Engineer: What surface of the target does the binder cover?

Analyst: A hydrophobic patch of helix and loop, edged with charged residues, on a Bradyrhizobium two-component response regulator. The 74-residue minibinder lays its third helix across it. All structures and binding effects here are computed, not measured.

Engineer: The target sequence is MIDAVRVLVVEDEALICSFIEDALSDGGFQACSVSSGEAALSTFCDGCEGCRALLTDVNLGDGITGWELARRIREITPGFPVVYMTSASAPDWKSQGVDGSVLIEKPFAPAQLAAAVSQLLDTRA

The starting binder is NNNSRSSSRRIEMRMKRIEELFEQAANSEDPEEIAELVYDAIEEIILLIKEGASRSEILYPLFQLYMLLKSKAQ

Computed backbone of the complex, before any changes:
């Protein structure tokens, strides 16, 4: 559907990625999914058409972290909406999260994810 | 109609039961107890599938199970 708002999803674990894609689809969004920070940055720079938010895991394996990814995306597009996904507690988010970002802890319900994305898009649309 | 409402209620109750099983497993340090709780949760997930739960209703407890097992395997 060409009218759905697209979300750049960065998640290196396939089961979690599948859950996220389904939750976003139920919320009326369309996922553009990649499995690394480097792939996400490349996709973003190539003009992920219609991507209006970043939804990223903090721990992305051997490459750049979700923290670094968000900072680099914000250098390209100031104020770009960011939702971080983490299995750890909040202290790193307070020091490393980009301004105005949202943090959600895994496992999260589908409605939690959709609400976090919608909230950020409403304030920036 | 009655089947649709009754099925939706069964799915809701089953998902709540699965969450309770996972919460108990998360709070347990006994490997045998964890195994029993996880086994019970998997049986409930199988029943969700048989009852026609949506993709989201099946994927969410699988996500929860995955995160539980990762936390115990640390």
């Amino acid at each position: 559907m060409i009218d759905a708002v697209r979300v750049l999803v960065v998640e290196d674990e396939a089961l979690i990625c599948s859950f996220i894609e389904d939750a976003l689809s139920d919320g009326g969004f369309q996922a553009c999914s990649v499995s690394s920070g480097e792939a996400a940055l490349s996709t973003f720079c190539d003009g992920c058409e219609g991507c209006r938010a970043l939804l990223t895991d903090v721990n992305l394996g051997d490459g750049i972290t979700g923290w670094e990814l968000a900072r680099r995306i914000r250098e390209i597009t100031p104020g770009f909406p960011v939702v971080y996904m983490t299995s750890a507690s909040a202290p790193d988010w307070k020091s490393q999260g980009v301004d105005g970002s949202v943090l959600i802890e895994k496992p999260f319900a589908p409605a939690q994810l959709a609400a976090a994305v919608s909230q950020l898009l409403d304030t920036r649309a | 109609n009655n089947n649709s409402r009754s099925s939706s209620r069964r799915i809701e109750m089953r998902m709540k039961r699965i969450e309770e099983l996972f919460e108990q497993a998360a709070n347990s340090e006994d490997p045998e107890e964890i195994a029993e709780l996880v086994y019970d949760a998997i049986e409930e997930i199988i029943l969700l599938i048989k009852e026609g739960a949506s993709r989201s209703e099946i994927l969410y407890p699988l996500f929860q199970l995955y995160m539980l097992l990762k936390s115990k395997a640390q």

Is the S56V, Y66H, M67T variant a stronger binder than the start?

Analyst: Yes, it is predicted stronger and becomes the running best. Binder position 56 trades a hydrogen bond to target Asp26 for packing against Phe19, Asp22, Ala23 and Pro110, a largely nonpolar site that plausibly suits valine. His66 keeps only a contact with target Glu13, and Thr67 only one with Pro107. No single change can take the credit.

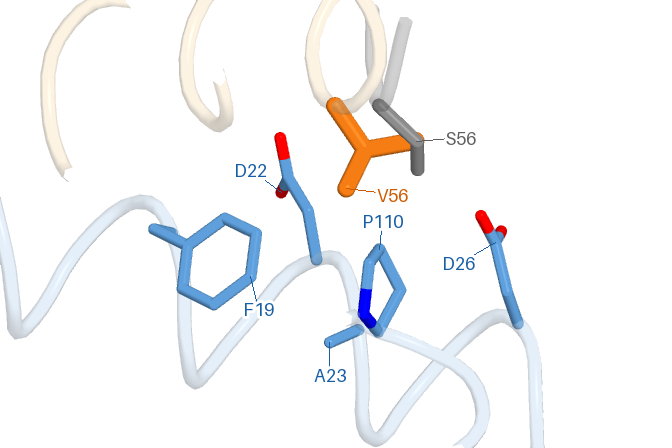
S56V beside target Phe19, Asp22, Ala23, Asp26 and Pro110, with the old side chain gray, the new one orange and target residues blue. Throughout, dashed lines are the polar contacts of just the one model drawn; the text follows the consensus of the predictions, so the two can differ.

Engineer: Do K16E, E36R and L47N weaken or strengthen the grip?

Analyst: Neither; the predicted grip is essentially unchanged, so the running best stays. These positions in the binder's first two helices make no lasting target contact before or after.

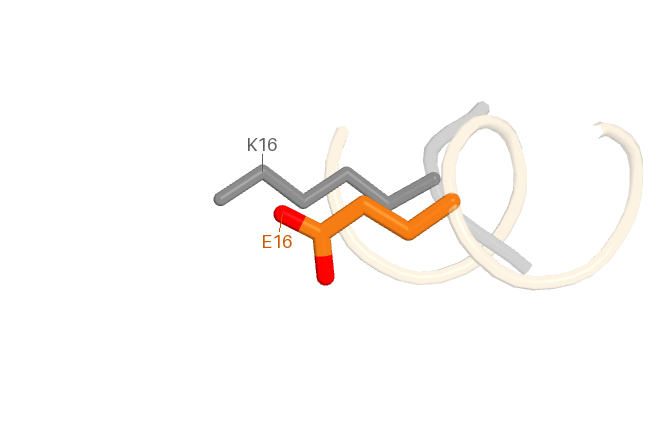
K16E, with no target residue near enough to draw.

Engineer: What is the expected affinity change for L59G, F63K and T67K?

Analyst: A large decrease. Binder Leu59 rests on target Ser18 and Phe19, Thr67 on Pro107, and Phe63 on Ile16, Phe19 and the Lys106 to Phe108 loop. The variant cannot be placed reliably, but removing leucine and putting charge in a hydrophobic site probably undermines the core.

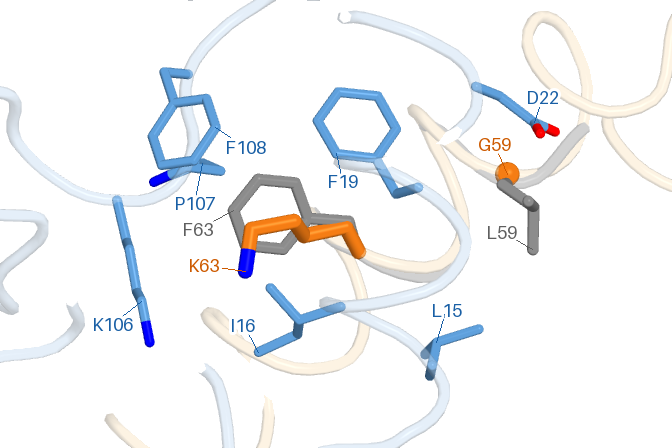
F63K and L59G, overlaid on the earlier pose, near target Ile16, Phe19, Pro107 and Phe108.

Engineer: Which way does affinity move with H66L, T67E and S71E?

Analyst: Upward in the prediction, and all three carry forward. Binder Leu66 meets target Ile16, a likely hydrophobic match, whereas histidine touches Glu13. Glu67 keeps threonine's contact with target Pro107, reaches Lys106 and hydrogen-bonds to Ser87, so its length and charge may help. Position 71 stays off the interface.

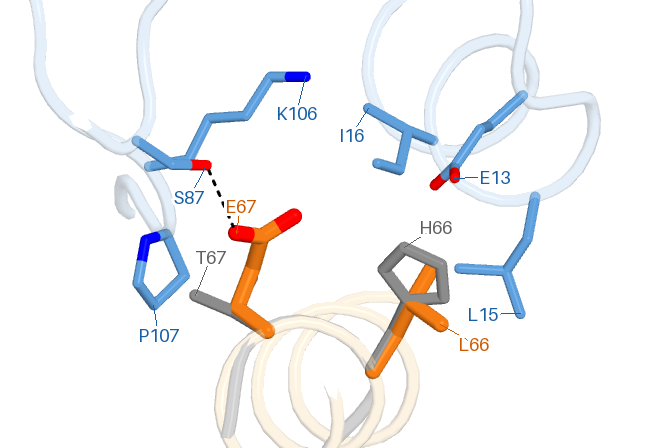
T67E and H66L near target Glu13, Ile16, Ser87, Lys106 and Pro107.

Engineer: Is the R55I, V56A, L59I variant stronger than the running best?

Analyst: No, it is predicted far weaker, with no dependable binding arrangement. Isoleucine cannot reproduce the salt bridge from binder Arg55 to target Asp22. Shrinking Val56 and reshaping Leu59 may also loosen the fit around target Phe19.

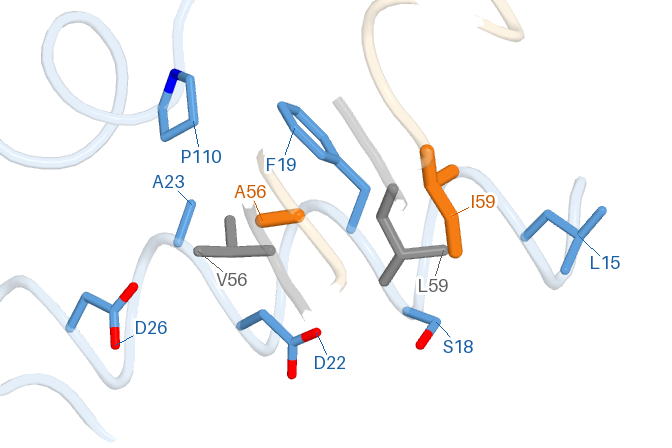
V56A and L59I near target Ser18, Phe19, Asp22 and Pro110.

Engineer: Do R55I, Y60N and F63A strengthen or weaken binding?

Analyst: They greatly weaken predicted binding and leave the docking uncertain. Besides the arginine, the binder loses Phe63 and Tyr60, whose ring covers target Phe19, Phe108, Ala109 and Pro110. The smaller replacements probably cannot fill that space.

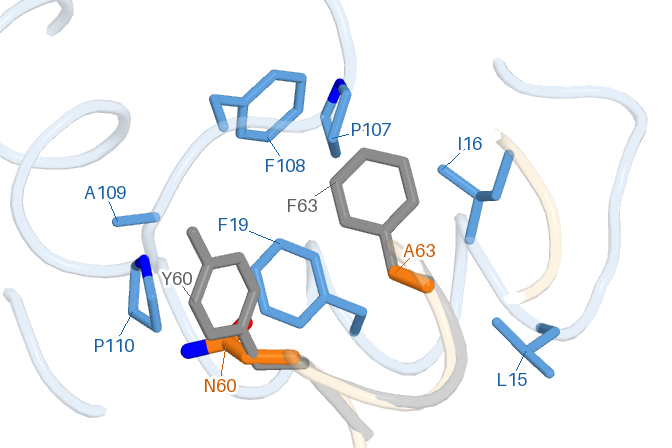
F63A and Y60N, overlaid on the earlier pose, near target Ile16, Phe19, Phe108 and Pro110.

Engineer: What affinity change is expected from S7Q, F22L and E67F?

Analyst: A decrease. Binder Phe67 still touches target Ser87, Lys106 and Pro107 but lacks glutamate's hydrogen bond to Ser87. That may be the cost, although the two first-helix changes, both off the interface, could contribute.

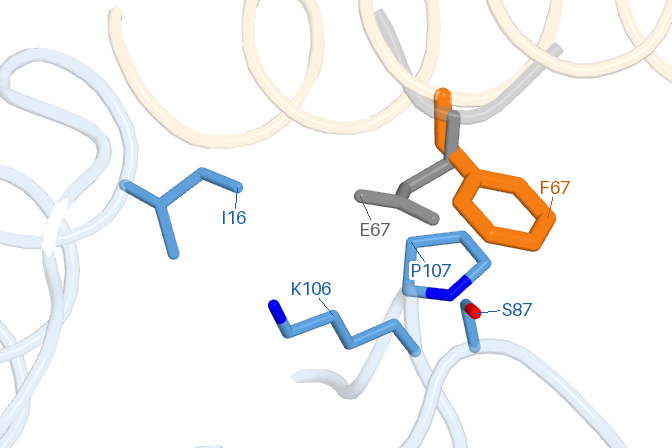
E67F near target Ile16, Ser87, Lys106 and Pro107.

Engineer: Where does affinity go with L59E, L62G and L66I?

Analyst: Sharply downward, as modelled. Binder Glu59 keeps leucine's contact with target Phe19 and hydrogen-bonds to Ser18, but sits near Asp22, which probably repels it. Gly62 loses target Leu15, and position 66 shifts from Ile16 to Leu15. The salt bridge from binder Lys70 to target Glu13 also disappears.

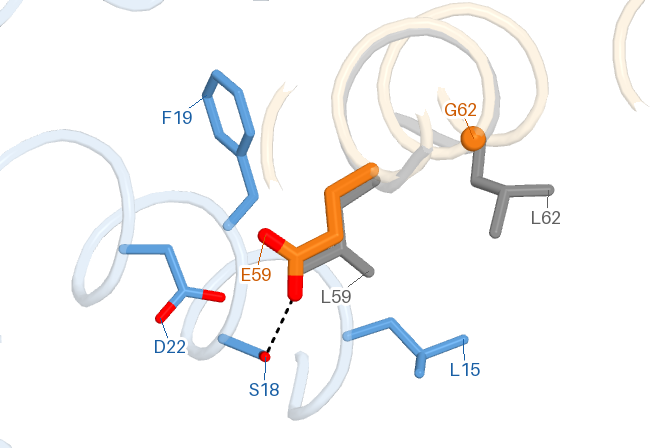
L59E and L62G near target Leu15, Ser18, Phe19 and Asp22.

Engineer: Does the V56Y, L62I, K70H variant bind more strongly than the running best?

Analyst: No, far more weakly by prediction, and its placement is unresolved. Tyrosine may be too bulky for valine's site by target Phe19 and Pro110. Histidine is a poor substitute for lysine opposite target Glu13, and isoleucine could alter the packing on Leu15.

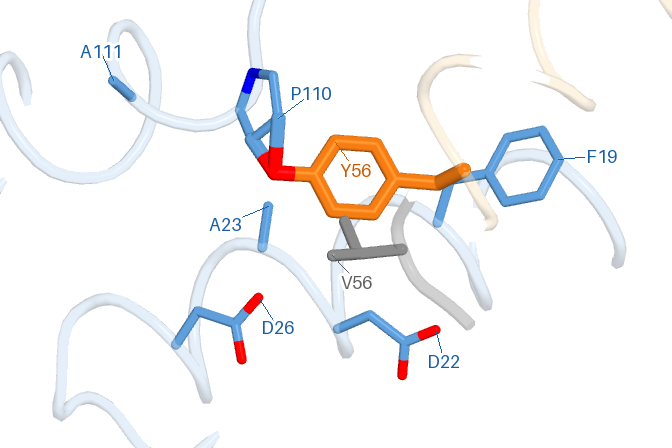
V56Y near target Phe19, Asp22, Ala23 and Pro110.

Engineer: Do F22L, K50E and P61G loosen or tighten the grip?

Analyst: They tighten the predicted grip, giving a new running best. None of these binder positions holds a target contact before or after, so contacts do not explain it. Removing proline from the third helix might help its shape, but that is conjecture.

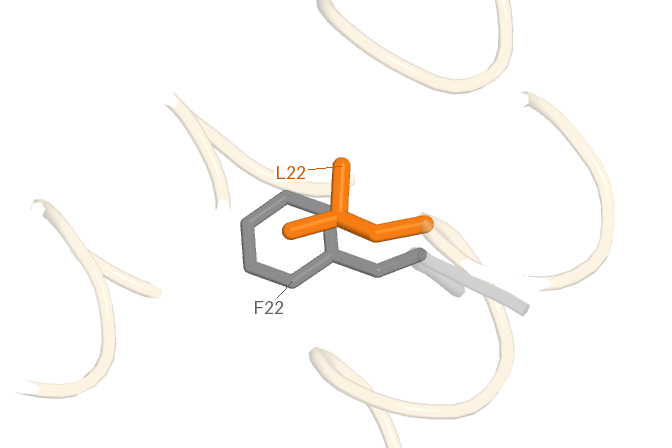
F22L, with no target residue within drawing range.

Engineer: What is the expected effect on affinity of R55K, Y60L and E67I?

Analyst: A large decrease. Binder Lys55 preserves the salt bridge to target Asp22, which suggests the trouble lies elsewhere. Leu60 keeps target Phe19 but loses Phe108, Ala109 and Pro110, and Val56 also leaves Pro110. Ile67 retains glutamate's packing without its hydrogen bond to target Ser87 or the salt bridge it makes to Lys106 in the running best.

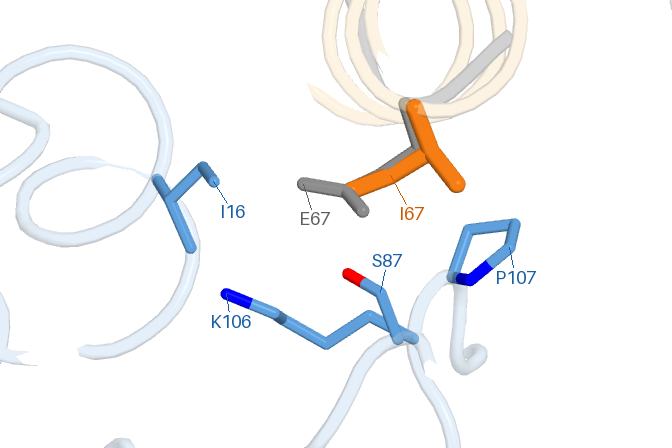
E67I near target Ile16, Ser87, Lys106 and Pro107.

Engineer: Which direction does affinity take with V56I, L62W and E67Y?

Analyst: Downward, in the prediction. Binder Ile56 adds target Ala23, Trp62 stays on Leu15, and Tyr67 adds Ile16 and a hydrogen bond to Lys106. Losing glutamate's salt bridge and its bond to target Ser87 may outweigh those gains, or the larger side chains may fit less well.

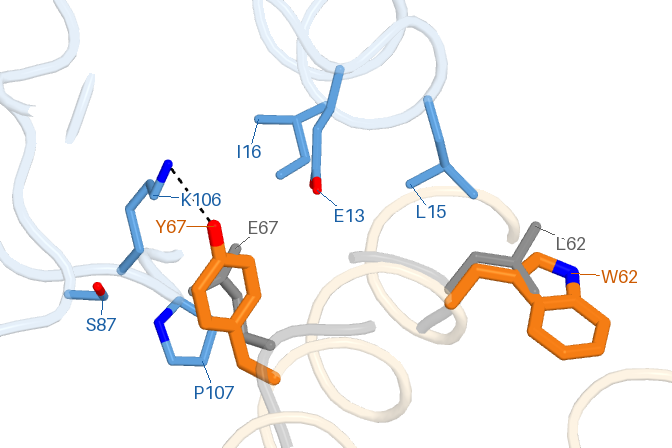
E67Y and L62W near target Leu15, Ile16, Ser87 and Lys106.

Engineer: Is the R5P, S8Q, L22F variant stronger than the running best?

Analyst: Yes, it is predicted stronger, and the changes are kept, restoring the binder's original Phe22. These first-helix positions have no stable target contact in either design. Binder Arg55 stops packing against target Asp22 but keeps the salt bridge. The contacts leave the gain unexplained.

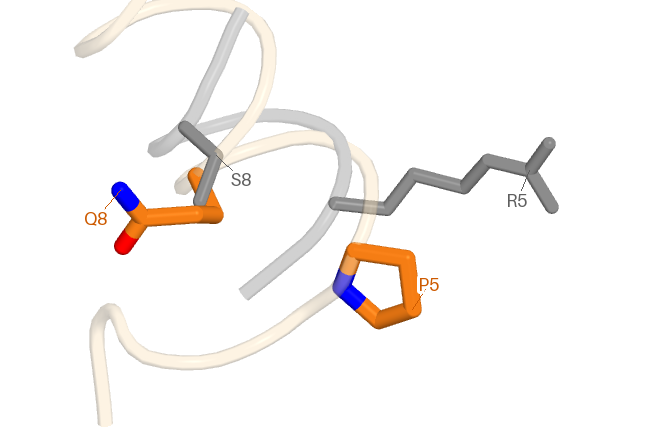
R5P and S8Q, with no target residue close enough to show.

Engineer: Do V56K, Y60V and F63Y weaken or strengthen the hold?

Analyst: They weaken the predicted hold severely, and no trustworthy complex emerges. All three original binder residues touch target Phe19. Adding a charge at 56, removing the ring at 60 and introducing a hydroxyl at 63 could each disturb that cluster.

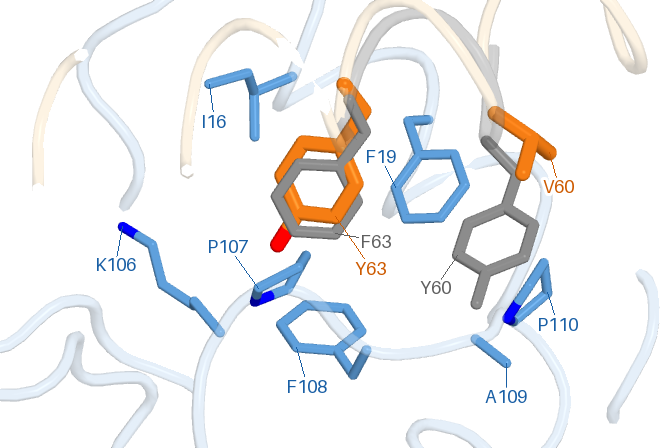
F63Y and Y60V near target Ile16, Phe19, Phe108 and Pro110.

Engineer: What change in affinity is expected for Y60W, F63K and E67R?

Analyst: A steep decrease, with the new contacts uncertain. Lysine again replaces the binder's central Phe63, and tryptophan may crowd tyrosine's site. Arginine brings positive charge where glutamate lies against target Lys106, a likely mismatch.

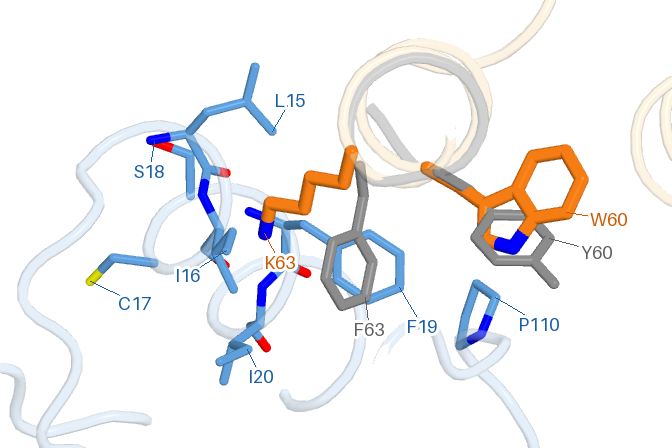
F63K and Y60W, overlaid on the earlier pose, near target Leu15, Ile16, Phe19 and Pro110.

Engineer: Which way does affinity move with L59M, L66P and E67L?

Analyst: Far downward by prediction, without a reliable bound position. Proline removes the leucine that meets target Ile16 and probably distorts the binding helix. Its effect cannot be separated from altering the side chain on target Ser18 and Phe19 or losing the acid beside Lys106.

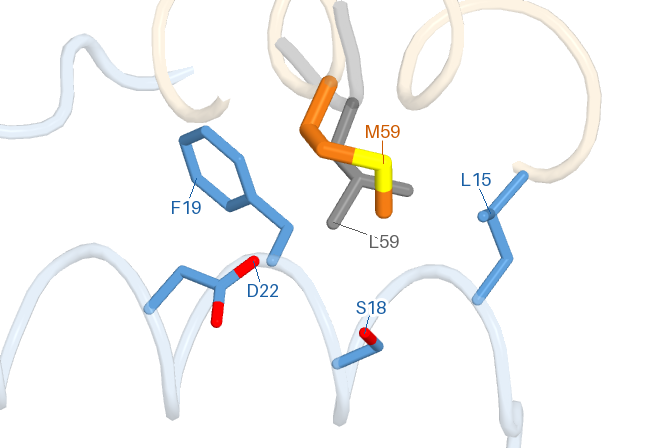
L59M near target Leu15, Ser18, Phe19 and Asp22.

Engineer: Which design is best overall?

Analyst: The one carrying R5P, S8Q, K50E, S56V, P61G, Y66L, M67E and S71E, predicted to bind far better than the start. Its sequence is NNNSPSSQRRIEMRMKRIEELFEQAANSEDPEEIAELVYDAIEEIILLIEEGASRVEILYGLFQLLELLKEKAQ

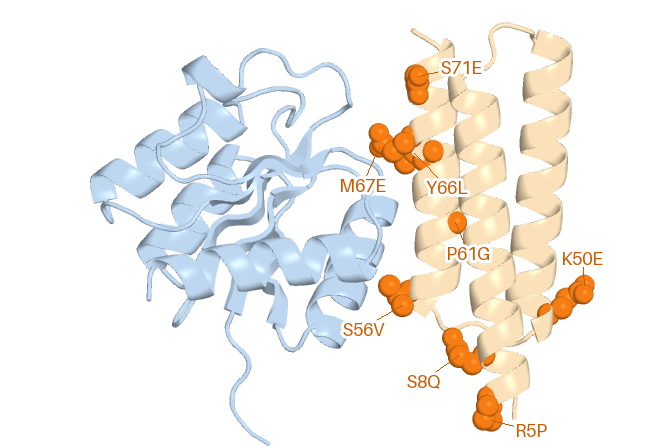
The final complex, with the target pale blue, the binder pale orange and side chains that differ from the start as orange spheres.

Engineer: What does this target want from a binder?

Analyst: The predictions favor an intact helix with a hydrophobic face around target Phe19: compact valine at binder position 56, leucine at 59, and aromatic Tyr60 and Phe63 reaching the target's Phe108 loop. Leucines at 62 and 66 cover target Leu15 and Ile16. At the edges, they favor a positive residue at 55 facing target Asp22 and glutamate at 67 beside Lys106.

Because the changes come in groups, each preference is an inference. The predictions argue against charging or shrinking the core, placing proline at 66, or replacing Glu67 with a hydrophobic side chain, even one that makes more contacts.